Scientist: The target is the protein-export protein SecB from Hyphomonas neptunium: MTDTSAAGNPTPGQQPANPPSLRVLGQYVKDLSFENPGHPPVQTQPNIDLGIDVGASPHADGNGLFEVSLKLSAKASAGDTVLFISELDYAGLFQLQNVPEGQVEAMLLIECPRLLFPFARRIIAEITREGGFPPLLIDPVDFVALYQSQYRRAAERAQNGNGGAS

The starting antibody Fv, numbered sequentially along each chain, is: VH: QVQLQQSGPRLVRPSQTLSLTCAISGDSVNHIFVSWSWIRQSPSRGLEWLGRTKYQSEWSNDYAVSVKSRITVNPDTSRNQFTLQLNSVTPEDTALYYCARLRHSYGTFFIWGQGTLVTVSS VL: QSALTQPASVSGSPGQSITISCTGTSSNIGGFNYVSWYQQHPDKAPKVLLYEVSERPSGVSSRFSGSKSGNTASLTISGLQAEDQADYHCSSPTSDGKYVFGGGTKLTVL

Predicted structure:
């Protein structure tokens, strides 16, 4: 497991009585769809348009519990013809204990989706195979880069110009 | 485009309660990666952090020792705002009051309200 | 918690480099990499120049740089320009979960 921290090491001389921890309490499909609008042409090399989004929300029970959602969308096309559209919301329930406040965001938006991704990747491959296509094996995702581009840098831009970042 | 809009009275009598409101647009007061603070500024003391409210797995508050006995910061999710109540004010509480959002992963206040100059006098 | 100590004022001529110090204790500056610097022009709210000791937000000039050694953080402004004339504040979290600011430094560009 990673000791990733944006703020560096904890305060000297203040060792936590219990170390930081992350537990996976459950994983599940929240939503899955697959649409095949027609029989695809033979010998078609599809273009894949992949979308990825990560979200986190507190669980009603509190106590360091968060649901992390990894949303994948895939649209395969050949020229103007859509071959299939698939969407997956794959989630996990995670418990964070003794995690420094400044590290919680990275834990939930980098580490948690990294743990979910292999399962989500397999589900997309299976549903595309069941749809009559070669299994779509999504390449590994750089969740650090995703976090930096979509979440962290947007917060930095919030103080600039047009009422902040969106 | 996150914005913080402050409102509240600009004149308060000694011994009364100073109450200010900070309305949030473009974000939610229960956003789990941020905290919501009140900070005041005077010529004699510069910037002074007063306290905060935050929601991660549950609501929690922290206050500066200097005002801890008199201050309350309350979130209001239905109106998407948070408030400052500072009891038993004296002329030493005269200051320019700001609300601000801190992002925990950065440890800094990127977003500030417009400021409210509050005068405490009879 | 401990106030952070900054010089009350600093001056420099256009094109020069200046450094503003911010000194705390092991319970704030010394214990955290969350040192921030803010620029404040008259009648404006503070604006972040640096966070995490040395990181510049997008839109902040590379003329602003930061460092930390022990309990002291430093803001360096190179190539001084007239618009750099402002108040500068530092900040840090504290070990008891609170937040502190420095007293502020008035920069005058001569």
């Amino acid at each position: 497991m990673t000791d990733t921290s944006a703020a560096g090491n904890p305060t000297p001389g203040q060792q936590p009585a219990n170390p930081p921890s992350l537990r996976v309490l459950g994983q599940y499909v929240k939503d899955l769809s697959f649409e095949n609008p027609g029989h695809p042409p033979v010998q078609t090399q599809p273009n894949i348009d992949l979308g990825i989004d990560v979200g986190a929300s507190p669980h009603a029970d509190g106590n360091g519990l968060f649901e992390v959602s990894l949303k994948l969308s895939a649209k395969a096309s050949a020229g103007d013809t859509v071959l299939f559209i698939s969407e997956l919301d794959y989630a996990g329930l995670f418990q964070l204990q003794n995690v420094p406040e400044g590290q919680v965001e990275a834990m939930l938006l980098i580490e948690c989706p990294r743990l979910l991704f292999p399962f989500a990747r397999r589900i997309i491959a299976e549903i595309t195979r069941e749809g009559g296509f070669p299994p779509l094996l999504i390449d590994p995702v750089d969740f650090v880069a995703l976090y930096q581009s979509q979440y962290r840098r947007a917060a930095e831009r919030a103080q600039n110009g047009n009422g902040g970042a969106s | 485009q996150v914005q913080l809009q402050q409102s509240g009275p600009r004149l308060v009598r000694p011994s009364q309660t100073l109450s200010l409101t900070c309305a949030i647009s473009g974000d939610s007061v229960n956003h789990i990666f941020v905290s919501w603070s009140w900070i005041r500024q005077s010529p004699s003391r510069g910037l002074e952090w007063l306290g905060r409210t935050k929601y991660q797995s549950e609501w929690s508050n922290d206050y500066a020792v200097s005002v801890k006995s008199r201050i309350t910061v309350n979130p209001d999710t239905s109106r998407n705002q948070f408030t400052l109540q500072l009891n038993s004010v004296t002329p030493e509480d005269t200051a320019l009051y700001y609300c601000a959002r801190l992002r925990h992963s950065y440890g800094t206040f990127f977003i500030w309200g417009q400021g409210t100059l509050v005068t405490v006098s009879s | 918690q401990s106030a952070l100590t900054q010089p009350a004022s600093v001056s420099g001529s256009p094109g020069q480099s200046i450094t503003i110090s911010c000194t705390g204790t092991s319970s704030n500056i010394g214990g955290f990499n969350y040192v921030s610097w803010y620029q404040q022009h008259p009648d404006k709210a503070p604006k972040v120049l640096l966070y995490e000791v040395s990181e510049r937000p997008s839109g902040v000039s590379s003329r602003f740089s930061g460092s930390k050694s022990g309990n002291t953080a430093s803001l360096t402004i190179s190539g001084l320009q007239a618009e750099d004339q402002a108040d500068y504040h530092c900040s840090s979290p504290t070990s008891d979960g609170k937040y502190v600011f420095g007293g502020g430094t008035k920069l005058t560009v001569l």

Colleague: Every structure and binding outcome here comes from computation, not measurement.

Scientist: The first step pairs heavy-chain K54H with light-chain F32N. Is that an improvement or a regression?

Colleague: A large predicted regression. Heavy-chain Lys54 forms a salt bridge with target Glu101, which a shorter, mostly uncharged histidine probably cannot keep. Light-chain Phe32 has no steady contact, though its change may also matter. The variant cannot be placed reliably, so its contacts are unknown.

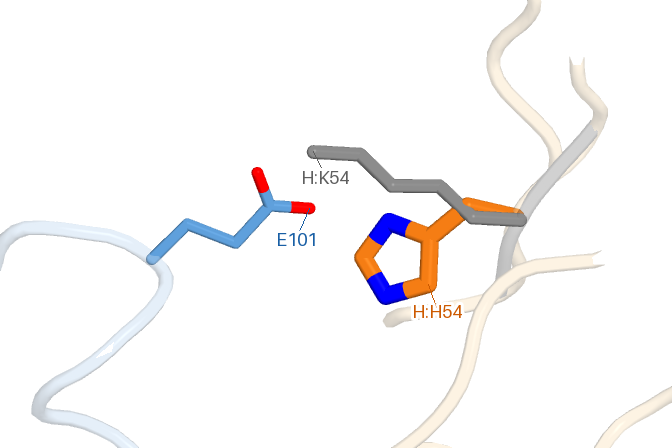
Heavy-chain K54H is overlaid on the earlier pose near target Glu101, with the old side chain gray, the new orange and the target blue. These views use one predicted model apiece and draw its polar contacts as dashes; the text goes by what most predictions agree on, which may be fewer bonds.

Scientist: Does heavy-chain F33K with light-chain S58D at least match the start?

Colleague: No, it is predicted to fall far short, with no dependable pose. Heavy-chain Phe33 rests against target Val104, Glu105, Leu108 and Leu109, a largely hydrophobic helical patch that probably suits lysine poorly. Light-chain Ser58 grazes target Glu156, which might repel an aspartate.

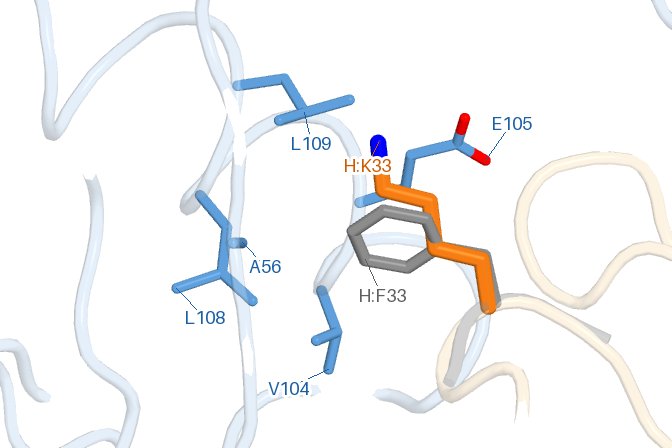
Heavy-chain F33K is overlaid on the earlier pose beside target Val104, Glu105, Leu108 and Leu109.

Scientist: Are heavy-chain F33W and Q56Y neutral together?

Colleague: No, they are strongly detrimental in the prediction. Heavy-chain Phe33 and Gln56 both touch target Val104, so two larger rings might crowd that spot, but the variant's placement is too uncertain to tell.

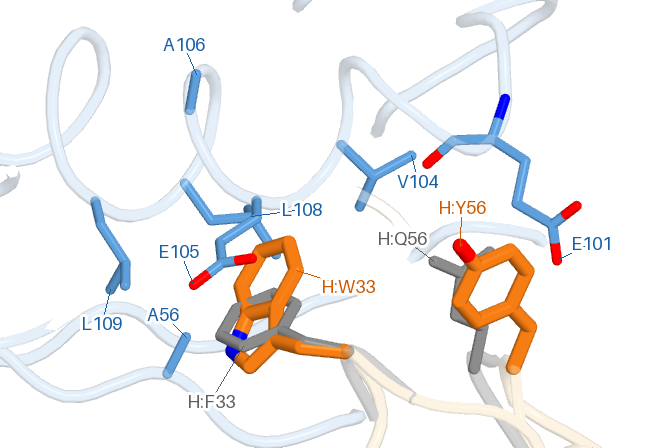
Heavy-chain F33W and Q56Y are overlaid on the earlier pose near target Glu101, Val104 and Leu108.

Scientist: Is heavy-chain Y106G plus F110L good or bad news?

Colleague: Bad news: predicted binding suffers greatly, and no clear pose emerges. In CDR-H3, Tyr106 leans on target Ala155 and Phe110 on target Gln159. Losing both rings may reduce contact with that helix, and glycine may loosen the loop.

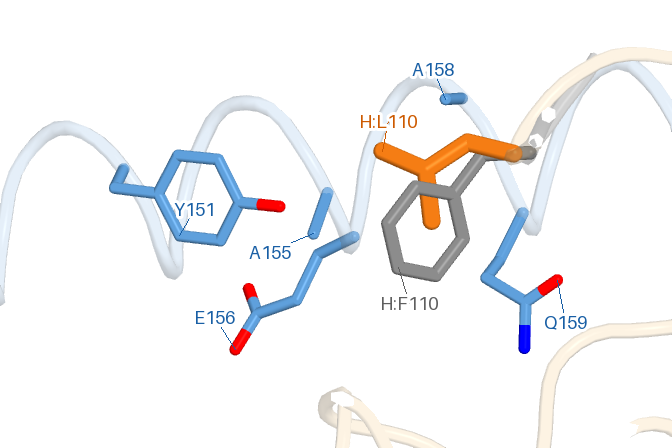
Heavy-chain F110L is shown with target Ala155, Ala158 and Gln159.

Scientist: What is the verdict on heavy-chain F33W with light-chain G31V?

Colleague: Highly detrimental, as modelled, with no trustworthy pose. Light-chain Gly31 only skims target Asn9 through Pro12. Tryptophan now appears in two poor variants, suggesting that it fits the target's hydrophobic patch less well than phenylalanine, although neither step isolates it.

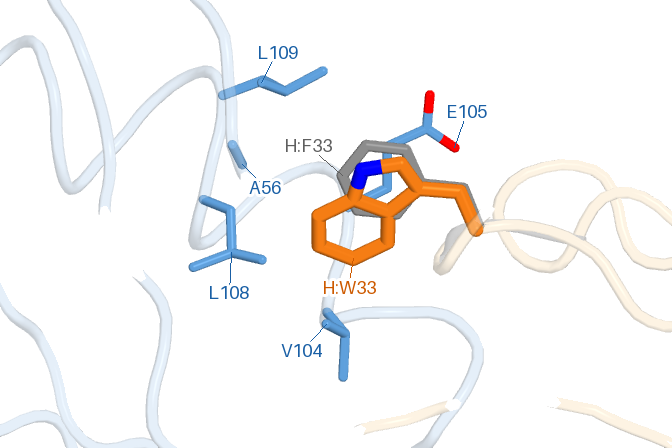
Heavy-chain F33W is overlaid on the earlier pose beside target Val104, Leu108 and Leu109.

Scientist: Should I worry about heavy-chain R103Y with light-chain Y51L, or not?

Colleague: Yes, binding is predicted to worsen sharply, and the pose is unresolved. Heavy-chain Arg103 makes a salt bridge with target Glu105, which uncharged tyrosine cannot replace. That is a plausible cause, since light-chain Tyr51, in the framework, merely brushes target Arg152.

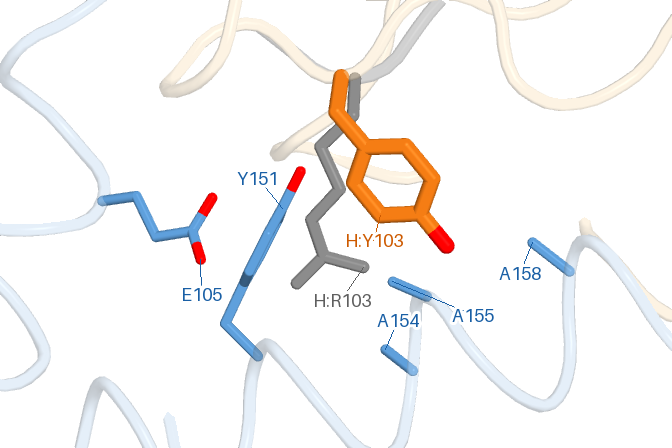
Heavy-chain R103Y is shown with target Glu105, Tyr151 and Ala155.

Scientist: Is heavy-chain S57A with light-chain N33I a gain or a loss?

Colleague: A large computed loss, without a reliable pose. Heavy-chain Ser57 hydrogen-bonds to the backbone of target Gly64, in a loop, and light-chain Asn33 to that of target Ala7. Neither new side chain can make such a bond, so either change could be responsible.

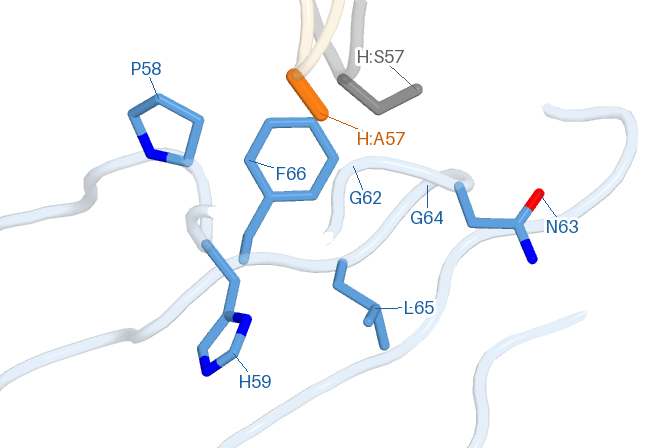
Heavy-chain S57A is shown with target Gly62, Gly64 and Phe66.

Scientist: I need something at least as good as the start. Do heavy-chain R101A and Y106K clear that bar?

Colleague: No, the pair is predicted to miss it widely. In CDR-H3, Arg101 lightly touches target Ala158, while Tyr106 lies against target Ala155. The changes may disturb the loop's shape or packing, but there is no credible pose to check.

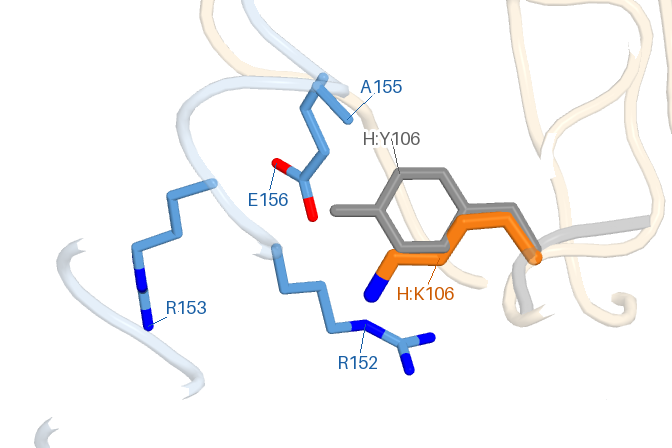
Heavy-chain Y106K is overlaid on the earlier pose near target Arg152, Arg153 and Ala155.

Scientist: Is heavy-chain I32E with S105I neutral for binding?

Colleague: No, it is expected to be very harmful, and its placement is uncertain. Heavy-chain Ile32 nestles against nonpolar target Ala56, Pro58 and Phe66, whereas heavy-chain Ser105 hydrogen-bonds to target Glu105. Both changes look mismatched: one brings charge to a greasy surface, and the other removes a bonding hydroxyl.

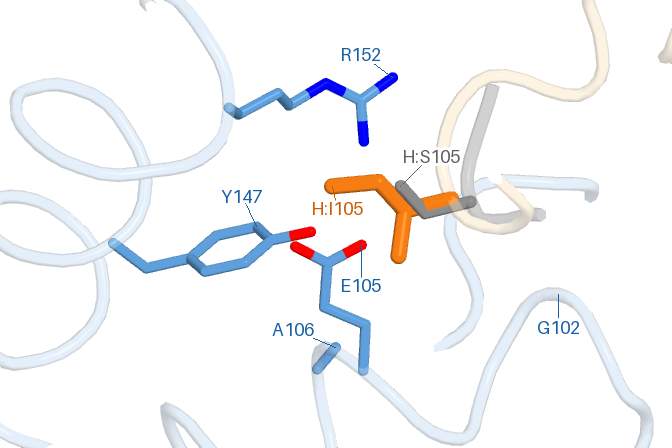
Heavy-chain S105I is overlaid on the earlier pose near target Gly102, Glu105 and Tyr147.

Scientist: What news for heavy-chain R52S with light-chain S58R?

Colleague: Neutral news: predicted binding is about the same, so the start remains the current lead. Heavy-chain position 52 loses its salt bridge to target Glu101, light-chain Arg58 settles against target Glu156, and the pose shifts. The gain may offset the loss, or both may matter little.

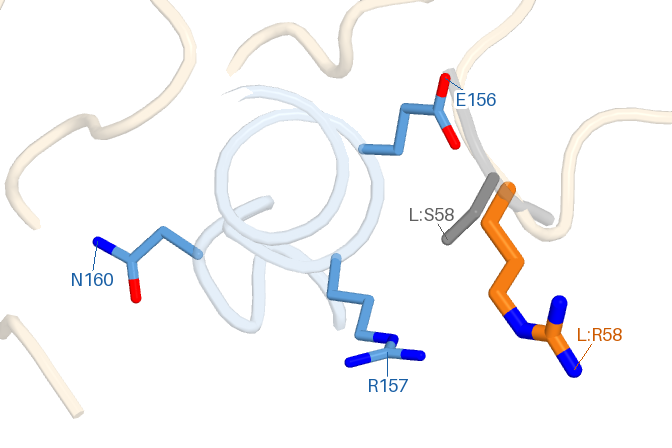
Light-chain S58R is shown with target Glu156, Arg157 and Asn160.

Scientist: And the verdict on heavy-chain G107Q with light-chain G97N?

Colleague: Strongly beneficial in the prediction, and both changes enter the current lead. Neither glycine has a steady contact. Heavy-chain Gln107 reaches target Pro12 and hydrogen-bonds to target Glu101, while light-chain Asn97 grazes target Pro12 and Gly13. The pose shifts, with heavy-chain Ser57 gaining contact with target Phe66 and heavy-chain His104 losing its hydrogen bond to Glu101. Glutamine's amide is a good partner for a carboxylate, but the credit belongs to the pair.

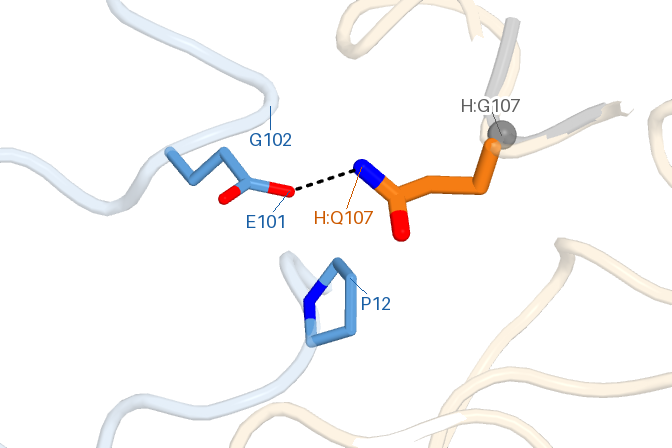
Heavy-chain G107Q is shown with target Pro12, Glu101 and Gly102.

Scientist: Should adding heavy-chain H104L and Y106L worry me, or not?

Colleague: No, they are expected to enhance binding, and both join the current lead. Heavy-chain Leu104 sits against target Glu101 just as the histidine does. Heavy-chain Leu106 only brushes target Ala155, giving up tyrosine's packing and its hydrogen bond to the backbone of target Arg152. Heavy-chain Ser105 gains packing against target Glu105, so the loop may sit better, but the contacts do not fully explain the improvement.

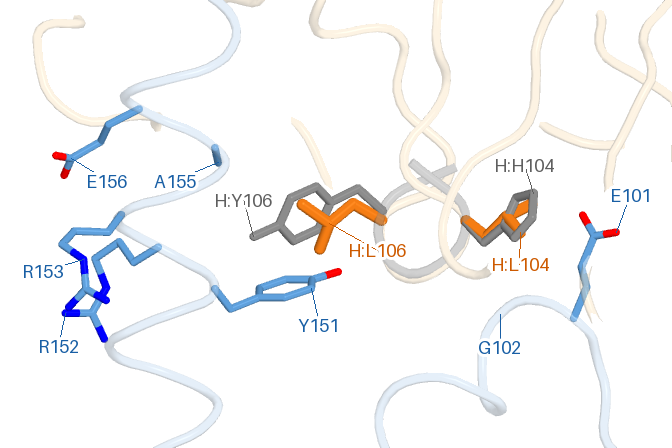
Heavy-chain H104L and Y106L are shown with target Glu101, Arg152 and Ala155.

Scientist: Is heavy-chain F33L with light-chain P57Y an improvement or a regression over the current lead?

Colleague: A predicted regression. Heavy-chain Leu33 keeps contact with target Glu105 but loses Val104, Leu108 and Leu109. Where light-chain Pro57 just skims target Gln159, tyrosine lies along that helix and hydrogen-bonds to the backbones of target Ala155 and Gln159. However, light-chain Val48 loses its backbone bond to Gln159. The new contacts apparently cannot repay the losses.

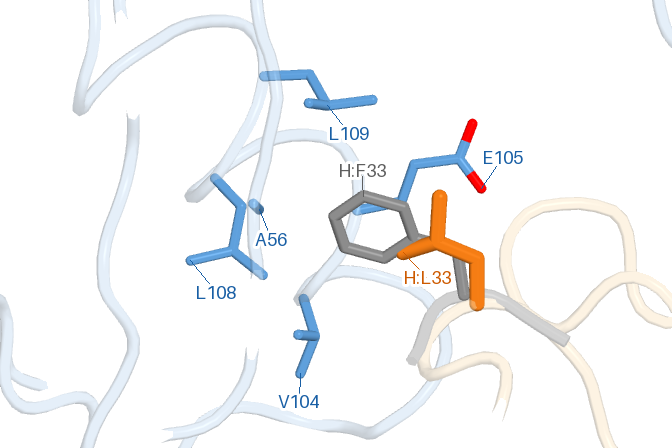
Heavy-chain F33L is shown with target Val104, Glu105, Leu108 and Leu109.

Scientist: Does heavy-chain I111F with light-chain S58N measure up to the current lead?

Colleague: Yes, it roughly matches it in predicted binding, though neither change is kept. Either side chain at heavy-chain position 111 meets target Ala158, and light-chain Asn58, like serine, hardly touches target Glu156. Similar contacts fit a similar result.

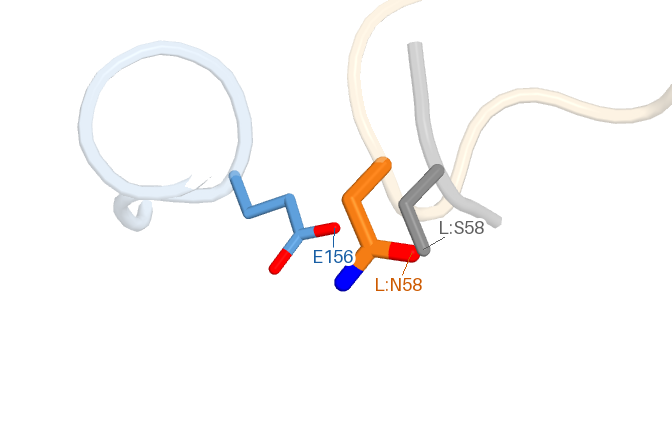
Light-chain S58N is shown with target Glu156.

Scientist: Is heavy-chain L104S with light-chain S58R neutral?

Colleague: No, modelled binding drops steeply. Heavy-chain Ser104 gains a hydrogen bond to target Glu101 while heavy-chain Gln107 loses its own, suggesting that they compete. Light-chain Arg58 makes a backbone hydrogen bond to target Glu156 but brings its positive charge near target Arg157. S58R also appears in an earlier neutral pair, so any harm from it may depend on context.

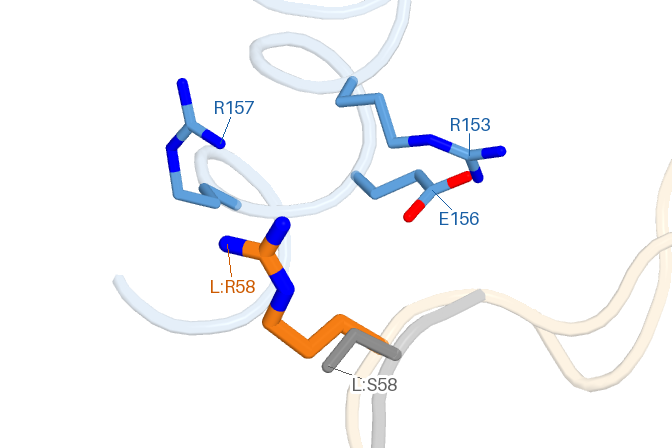
Light-chain S58R is shown with target Arg153, Glu156 and Arg157.

Scientist: Which design comes out best overall?

Colleague: The one carrying heavy-chain H104L, Y106L and G107Q with light-chain G97N. It has a confidently modelled interface and is predicted to bind far better than the start: VH: QVQLQQSGPRLVRPSQTLSLTCAISGDSVNHIFVSWSWIRQSPSRGLEWLGRTKYQSEWSNDYAVSVKSRITVNPDTSRNQFTLQLNSVTPEDTALYYCARLRLSLQTFFIWGQGTLVTVSS VL: QSALTQPASVSGSPGQSITISCTGTSSNIGGFNYVSWYQQHPDKAPKVLLYEVSERPSGVSSRFSGSKSGNTASLTISGLQAEDQADYHCSSPTSDNKYVFGGGTKLTVL

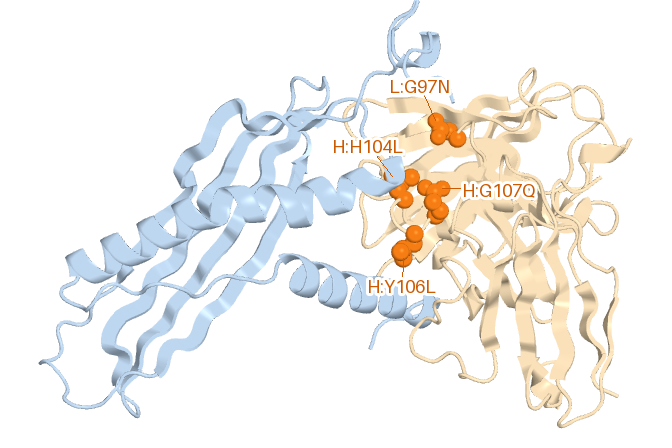
The final complex shows the target in pale blue and the binder in pale orange, with side chains that differ from the start as orange spheres.

Scientist: What does this target want from a binder?

Colleague: The changes all come in pairs, so single-position preferences are inferences. The predictions favor an interface carried mainly by the heavy chain, with nonpolar Ile32 and Phe33 covering the target's hydrophobic patches. Variants with lysine, tryptophan or leucine at heavy-chain position 33 all fare worse.

They also favor positive charges and hydrogen-bond donors around two target acids: heavy-chain Lys54 and Gln107 for Glu101, and heavy-chain Arg103 and Ser105 for Glu105. Heavy-chain Ser57 supplies a small hydroxyl to the target's Gly64 loop. Leucines at heavy-chain positions 104 and 106 do well together alongside Gln107, while heavy-chain positions 52 and 111 seem more tolerant.

The predictions discourage putting charge on the hydrophobic patches, stripping out those favored polar contacts, or adding a donor that may displace heavy-chain Gln107 from target Glu101.